# Side-chain choices in a minibinder for catechol 2,3-dioxygenase

The target is a bacterial catechol 2,3-dioxygenase, or possibly one domain of it. The binding site spans one face of a helix, the loop that follows it and neighbouring strands. The binder is a small helical protein of 66 residues. All structures and outcomes here are computed predictions, untested by experiment.

Target sequence: MISRIDHIVLTVRDIDRAAGFYSAVLGMQVETFAGGRKALHFGTQKINLQTLGQETRNHACIGSGDLCLITDMTPQDLLEHLALRGVSITEGPVAKTGARGPITSIYFNDPDGNLIEVSSYD

Starting binder: MSKALKFLYRQMEESDLTPEQKDEAAVQIMRNLGVEPDGDFTDKQKEFAIIIIKVYVKVVREREAQ

Co-folded model of the target and the binder:
Amino acid sequence: MISRIDHIVLTVRDIDRAAGFYSAVLGMQVETFAGGRKALHFGTQKINLQTLGQETRNHACIGSGDLCLITDMTPQDLLEHLALRGVSITEGPVAKTGARGPITSIYFNDPDGNLIEVSSYD
Amino acid sequence: MSKALKFLYRQMEESDLTPEQKDEAAVQIMRNLGVEPDGDFTDKQKEFAIIIIKVYVKVVREREAQ
Repeated sequence: MISRIDHIVLTVRDIDRAAGFYSAVLGMQVETFAGGRKALHFGTQKINLQTLGQETRNHACIGSGDLCLITDMTPQDLLEHLALRGVSITEGPVAKTGARGPITSIYFNDPDGNLIEVSSYD
Repeated sequence: MSKALKFLYRQMEESDLTPEQKDEAAVQIMRNLGVEPDGDFTDKQKEFAIIIIKVYVKVVREREAQ
């Protein structure tokens, strides 16, 4: 019945700051749409950005995001890319289990403390 | 010194990192790979440690080259 995730929503303190981070660090494309809302596009998917309390039906907190993104970069290339952009990793490279089998993962935080895992399949 | 730490310092021995940079790298690599201070690396963790050292040396060189 359910095929795939279409998008998720991240709660951030500042939409422009978060969009700048994901664009510069992860190469996501920023879309601005009605009401000054922003989305981050990558591949065939997106992440919508909101500030705390903008959606009253969830129980999101600043820094409560925890997501895994897949890259075609090698772990070495990803480490170099992050280091050159001043991003400190919190763990990795480390072997983990993804939805389709083994992955190599690198963890770091975004500006709001959301946990970002970037992983590659063999 | 633990087996993991001995491995790291051996890998960095011929690099042009300062002693302080080697100490900093060793602490960070042990944390990043989740190895206890008195532990040893698995073969896979040794591969990752070599990669991390290579990246660290390259980043240091690029910052110093201005």

On the target, the helix presents Gln76, Leu79, Glu80, Ala83 and Leu84. The loop contributes Ile89 through Pro93, and the strands add Val94, Ala95 and Thr104. The starting binder meets this surface with its second and third helices.

Each mutant makes one replacement in the current lead, meaning the best binder so far, and is compared with that lead.

## 1. Gly34→Arg

Is the interaction with the target likely to be reinforced by Gly34→Arg? Yes, the predicted gain is large.

Binder Gly34 sits in the loop after helix 2 and has no steady contact with the target. Arginine reaches across to pack against target Glu91, form a salt bridge with it and hydrogen-bond to the backbone of Thr90. Binder Val55 also gains contact with target Gln76. A long, positive hydrogen-bond donor appears well suited to this acidic spot with its exposed backbone. This mutant becomes the current lead.

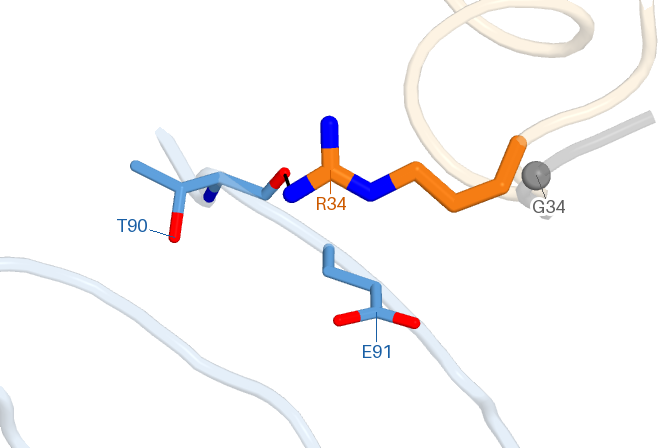
Gly34→Arg beside target Thr90 and Glu91, with the old residue in gray, the new side chain in orange and target residues in blue. Each close-up shows one of several predicted models, with close polar atoms joined by dashes; a bond that most other predictions lack is treated as absent in the text.

## 2. Arg34→His

Would the binder bind better or worse after Arg34→His? Much worse, according to the prediction.

Histidine still packs against target Glu91 and makes a hydrogen bond to it. However, the salt bridge and the bond to target Thr90 disappear, as does the contact between binder Val55 and target Gln76. Shorter and usually neutral, histidine probably cannot match arginine's reach. Arg34 stays.

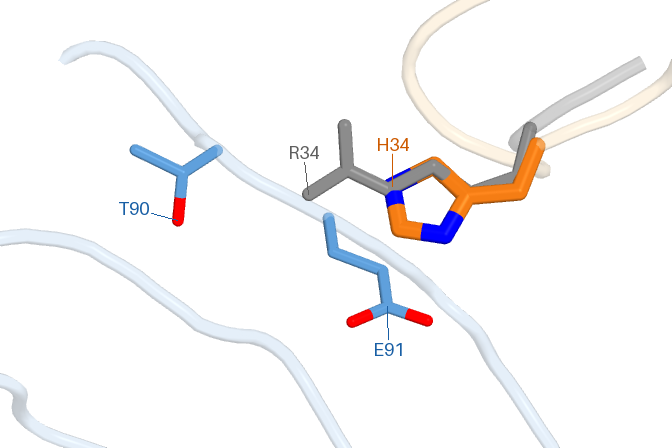
Arg34→His beside target Thr90 and Glu91.

## 3. Lys58→Asp

How would Lys58→Asp change the binder's engagement with the target? It is predicted to weaken engagement.

Binder Lys58, on helix 3, lies against target Glu80 and forms a salt bridge with it. Aspartate puts a negative charge beside that glutamate, presumably turning attraction into repulsion. A new contact between binder Glu62 and target Leu84 does not make up the difference, so the lead keeps Lys58.

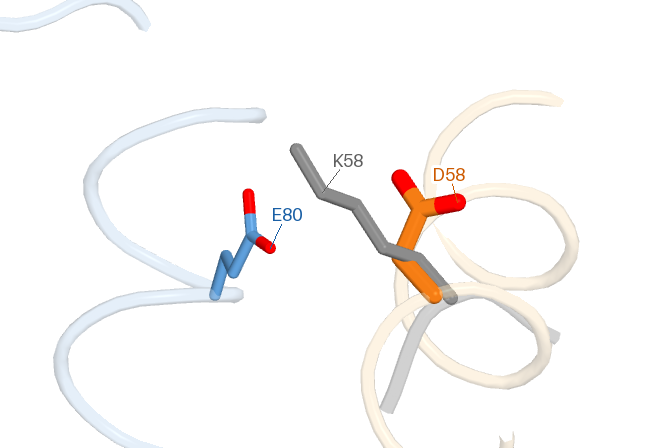
Lys58→Asp beside target Glu80.

## 4. Lys58→Asn

Would the Lys58→Asn mutant hurt the binder's grip on the target? Yes, modelled binding is far weaker.

Asparagine is short and neutral, so it cannot form lysine's salt bridge with target Glu80. With a neutral and an acidic replacement both losing ground, lysine's length and positive charge seem useful in themselves. The mutant cannot be placed reliably on the target, which leaves its steeper fall unexplained. Lysine remains.

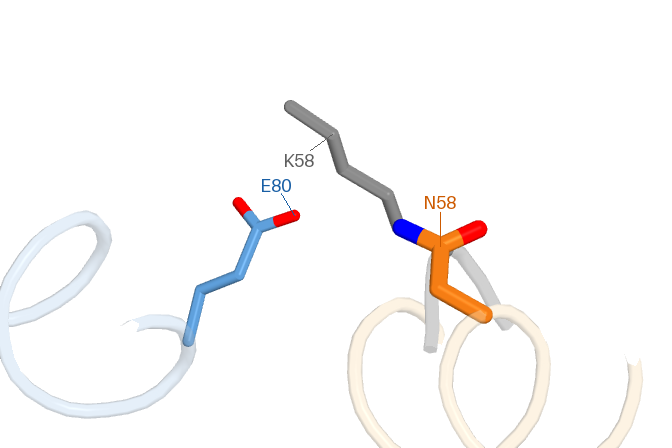
Lys58→Asn with target Glu80.

## 5. Leu33→Met

Is Leu33→Met likely to reinforce the interaction? No, it is expected to undermine it badly.

Binder Leu33, on helix 2, rests against the ring of target Pro93. Methionine only grazes that ring, and binder Val55 loses contact with target Gln76. Both side chains are hydrophobic, which suggests that leucine's branched shape matters to the fit. The lead retains leucine.

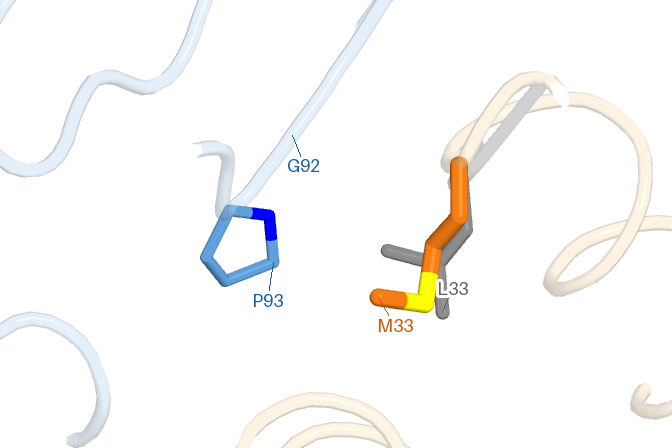
Leu33→Met beside target Gly92 and Pro93.

## 6. Asn32→Glu

Would binding be better or worse after Asn32→Glu? The computed result is far worse.

Binder Asn32, on helix 2, packs against target Ile89, while its backbone hydrogen-bonds to the backbone of target Gly92. Glutamate has the same backbone groups, yet no dependable binding arrangement emerges. Its extra length, or its negative charge near target Glu91, may disturb this close approach. Asn32 is kept.

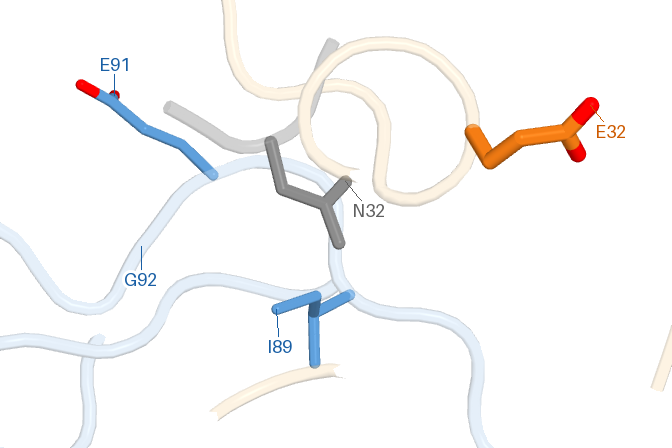
Asn32→Glu laid onto the earlier design's pose, with target Ile89, Glu91 and Gly92.

## 7. Leu33→Arg

How would Leu33→Arg change engagement with the target? It sharply weakens predicted engagement.

Leucine's nonpolar contact with target Pro93 gives way to a complex too uncertain to read. A proline ring offers no partner for arginine's charge, and this result, like the one for methionine, points to a preference for compact hydrophobic packing. The lead is unchanged.

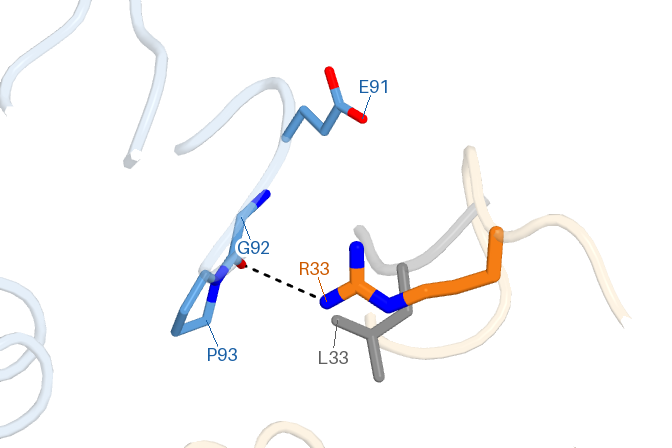
Leu33→Arg with target Glu91, Gly92 and Pro93.

## 8. Phe48→Ile

Would Phe48→Ile hurt the binder's grip? Yes, it is expected to weaken binding greatly.

Binder Phe48, on helix 3, covers target Pro93, Val94 and Thr104, where loop and strands meet. With isoleucine, the binder's position becomes uncertain. The smaller side chain is still hydrophobic, but it probably cannot span the patch as a broad aromatic ring does. Phenylalanine stays.

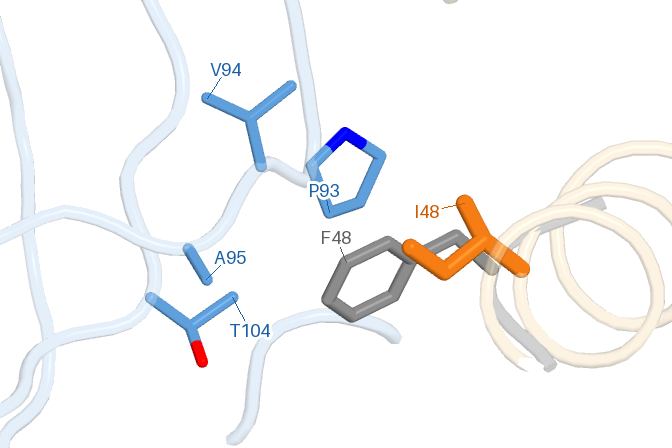
Phe48→Ile with target Pro93, Val94, Ala95 and Thr104.

## 9. Val59→Ser

Is the interaction likely to be reinforced by Val59→Ser? No, a large loss is predicted.

Binder Val59, farther along helix 3, packs against target Leu84. Serine is smaller and polar, a plausible mismatch for a leucine surface, although the mutant gives no trustworthy structure in which to check this. The replacement is dropped.

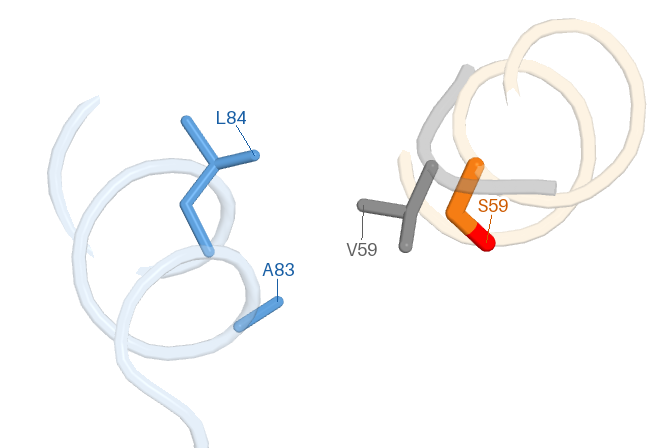
Val59→Ser with target Ala83 and Leu84.

## 10. Lys54→Met

Would the binder bind better or worse with Lys54→Met? Far worse, as modelled.

Binder Lys54, on helix 3, only brushes target Gln76, yet the methionine mutant has no well-defined placement. So slight a contact does not explain so large a loss. Lysine's charge might help near an acidic site, or support the binder's own structure. The lead keeps it.

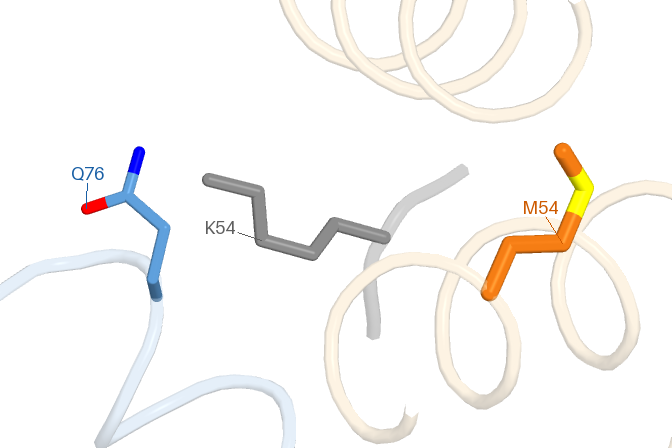
Lys54→Met with target Gln76.

## 11. Ile52→Ser

How would Ile52→Ser change the binder's engagement? It is predicted to strengthen engagement.

Binder Ile52, on helix 3, packs against target Pro93, whereas serine merely skims Pro93 and Leu79. Elsewhere, binder Glu62 gains contact with target Leu84. The local contacts do not account for the improvement, but removing bulk may let the helix settle more comfortably against the target. This mutant, carrying Gly34→Arg + Ile52→Ser, becomes the current lead.

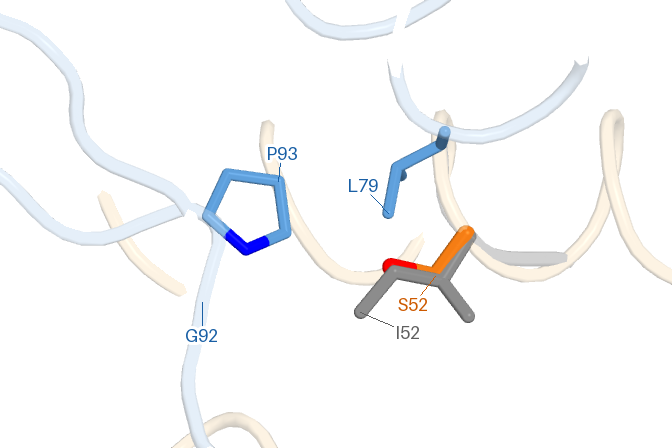
Ile52→Ser beside target Leu79, Gly92 and Pro93.

## 12. Gln28→Glu

Would the Gln28→Glu mutant hurt the binder's grip? No, binding is expected to hold about steady.

At binder position 28, on helix 2, neither glutamine nor glutamate makes a lasting contact with the target. The added charge probably sits too far away to matter, and the replacement is not carried forward.

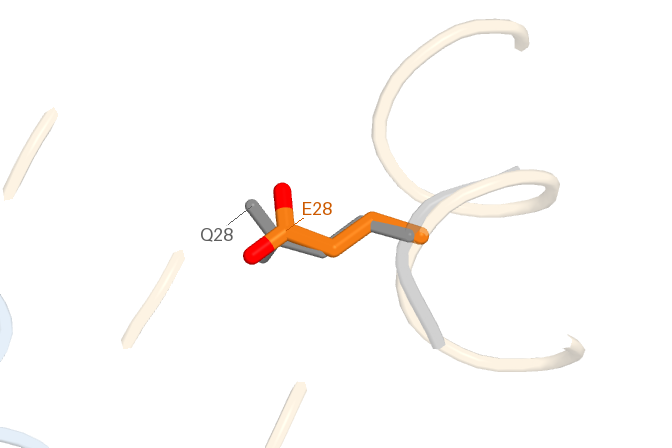
Gln28→Glu, with no target residue near enough to draw.

## 13. Ile51→Asn

Is Ile51→Asn likely to reinforce the interaction? No, the predicted interaction is severely undermined.

Binder Ile51, on helix 3, packs against target Gln76. With asparagine, it is unclear how the binder would sit. Two amides might look like natural partners, but glutamine also has a nonpolar stem, which isoleucine may cover better. Ile51 stays.

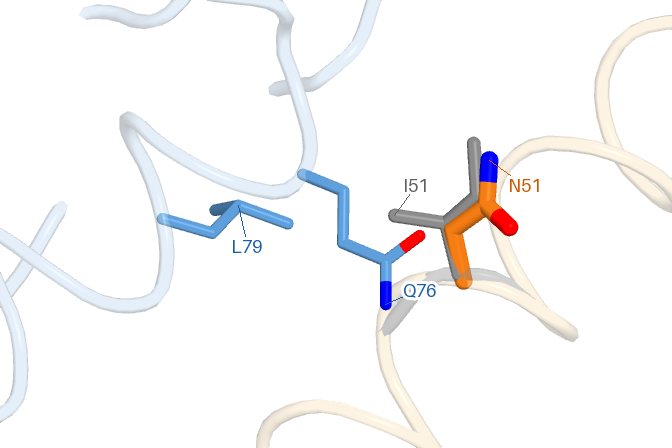
Ile51→Asn with target Gln76 and Leu79.

## 14. Leu33→Arg

Would binding be better or worse after Leu33→Arg, now that the lead carries Ser52? Much worse again, by prediction.

Binder Leu33 still rests on target Pro93 in this lead, and arginine once more leaves the complex unresolved. Shrinking another side chain near that proline apparently does not make a long, charged residue acceptable. Leucine is retained.

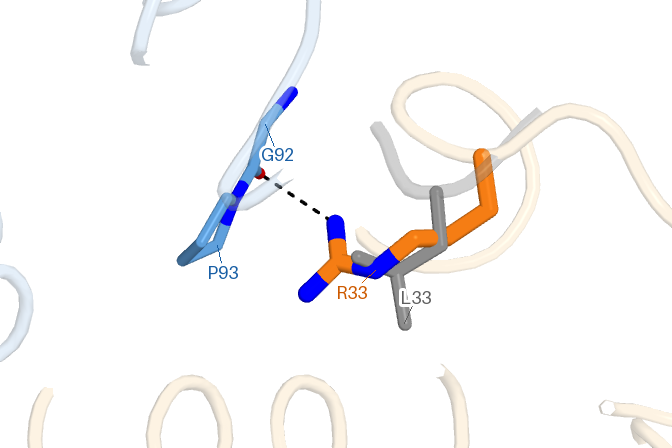
Leu33→Arg with target Gly92 and Pro93.

## 15. Glu13→Lys

How would Glu13→Lys change engagement with the target? It leaves computed engagement essentially unchanged.

Binder position 13 lies on helix 1 and has no consistent target contact with either side chain. Distance from the interface is the likely reason this charge reversal is tolerated when the one at binder position 58 is not. The lead keeps Glu13.

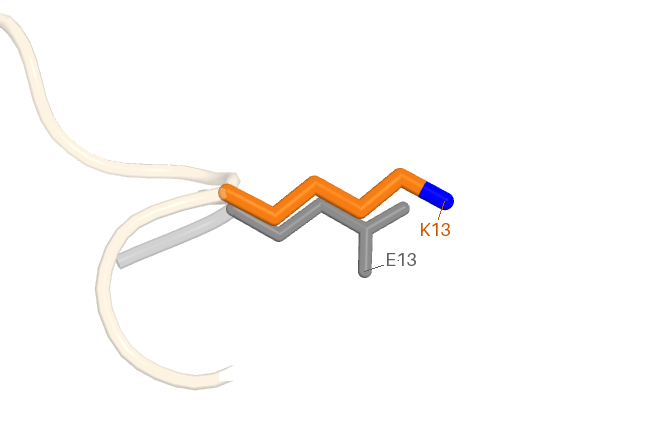
Glu13→Lys, with no target residue close enough to show.

## 16. Glu62→Ile

Would Glu62→Ile hurt the binder's grip? No, it is predicted to improve it.

Binder Glu62, near the end of helix 3, packs against target Leu84, and isoleucine keeps the same partner. The gain probably comes from meeting that leucine with a nonpolar side chain. It may also help to remove a negative charge that, in the starting design, lies close to target Glu80. The current lead now carries Gly34→Arg + Ile52→Ser + Glu62→Ile.

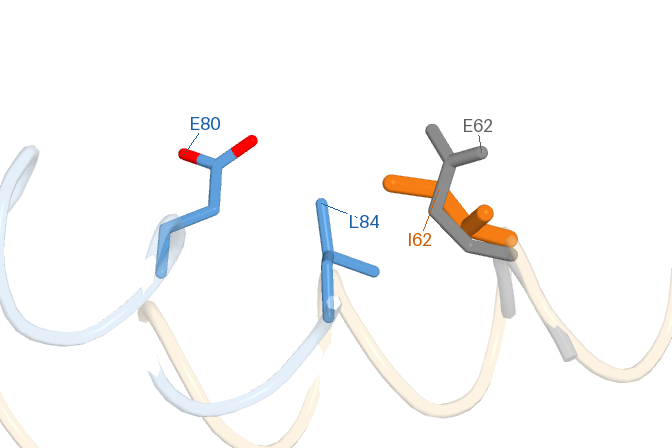
Glu62→Ile beside target Glu80 and Leu84.

## 17. Ile51→Gln

Is the interaction likely to be reinforced by Ile51→Gln? No, it is expected to be undermined.

Glutamine preserves the packing against target Gln76. Binder Arg34 even regains its salt bridge with target Glu91, which the current lead lacks, so the contacts alone do not explain the decline. Together with the asparagine mutant, it suggests that binder position 51 prefers a hydrophobic side chain. Isoleucine remains.

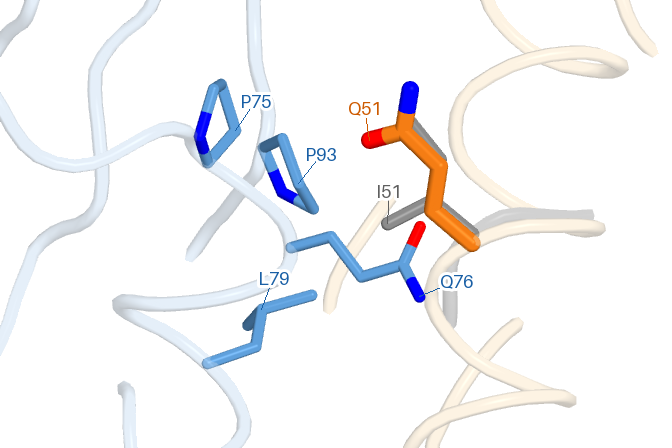
Ile51→Gln beside target Pro75, Gln76, Leu79 and Pro93.

## 18. Arg34→Pro

Would the binder bind better or worse after Arg34→Pro? Worse, the prediction indicates.

Proline keeps contact with target Glu91 but cannot donate arginine's hydrogen bond to the backbone of target Thr90. Glycine and histidine lack that bond too, making it a plausible source of arginine's advantage. Arg34 stays.

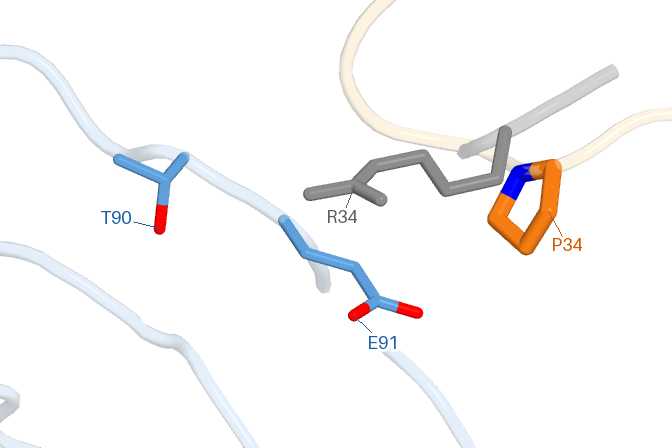
Arg34→Pro beside target Thr90 and Glu91.

## The resulting design

The best design overall carries Gly34→Arg + Ile52→Ser + Glu62→Ile. It is predicted to bind far better than the starting binder, and its interface is modelled with confidence.

Final binder: MSKALKFLYRQMEESDLTPEQKDEAAVQIMRNLRVEPDGDFTDKQKEFAIISIKVYVKVVRIREAQ

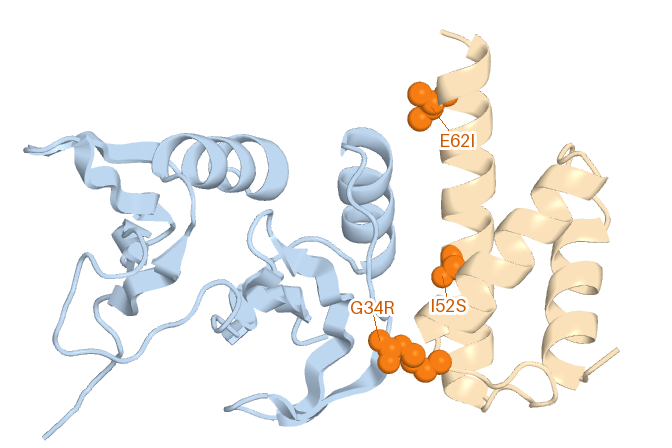
The whole final complex, with the target in pale blue, the binder in pale orange and the side chains that differ from the start as orange spheres.

## What this target wants from a binder

Along the target's loop and strands, the predictions favor backbone hydrogen bonds combined with well-fitted nonpolar packing. Binder Asn32 lies against target Ile89 and pairs its backbone with Gly92, while the long donor side chain of binder Arg34 reaches target Thr90. The binder's branched Leu33 and aromatic Phe48 cover target Pro93, and nearby binder position 52 does better with small serine than with isoleucine.

Along the target's helix, they favor a hydrophobic stripe of binder Ile51, Val55, Val59 and Ile62, running from target Gln76 to Leu84. Binder Lys58 supplies a positive partner for target Glu80, and binder Lys54 appears worth keeping despite its light contact. Binder Arg63 adds a hydrogen bond to the backbone of target Ala83, though no mutant tests it.

In the binder, the predictions argue against acidic residues at 32 or 58, polar ones at 51 or 59, and long, flexible ones at 33. They also disfavor giving up the ring at 48, the arginine at 34 or the lysines at 54 and 58. Charge changes at 13 and 28, away from the site, are expected to make little difference.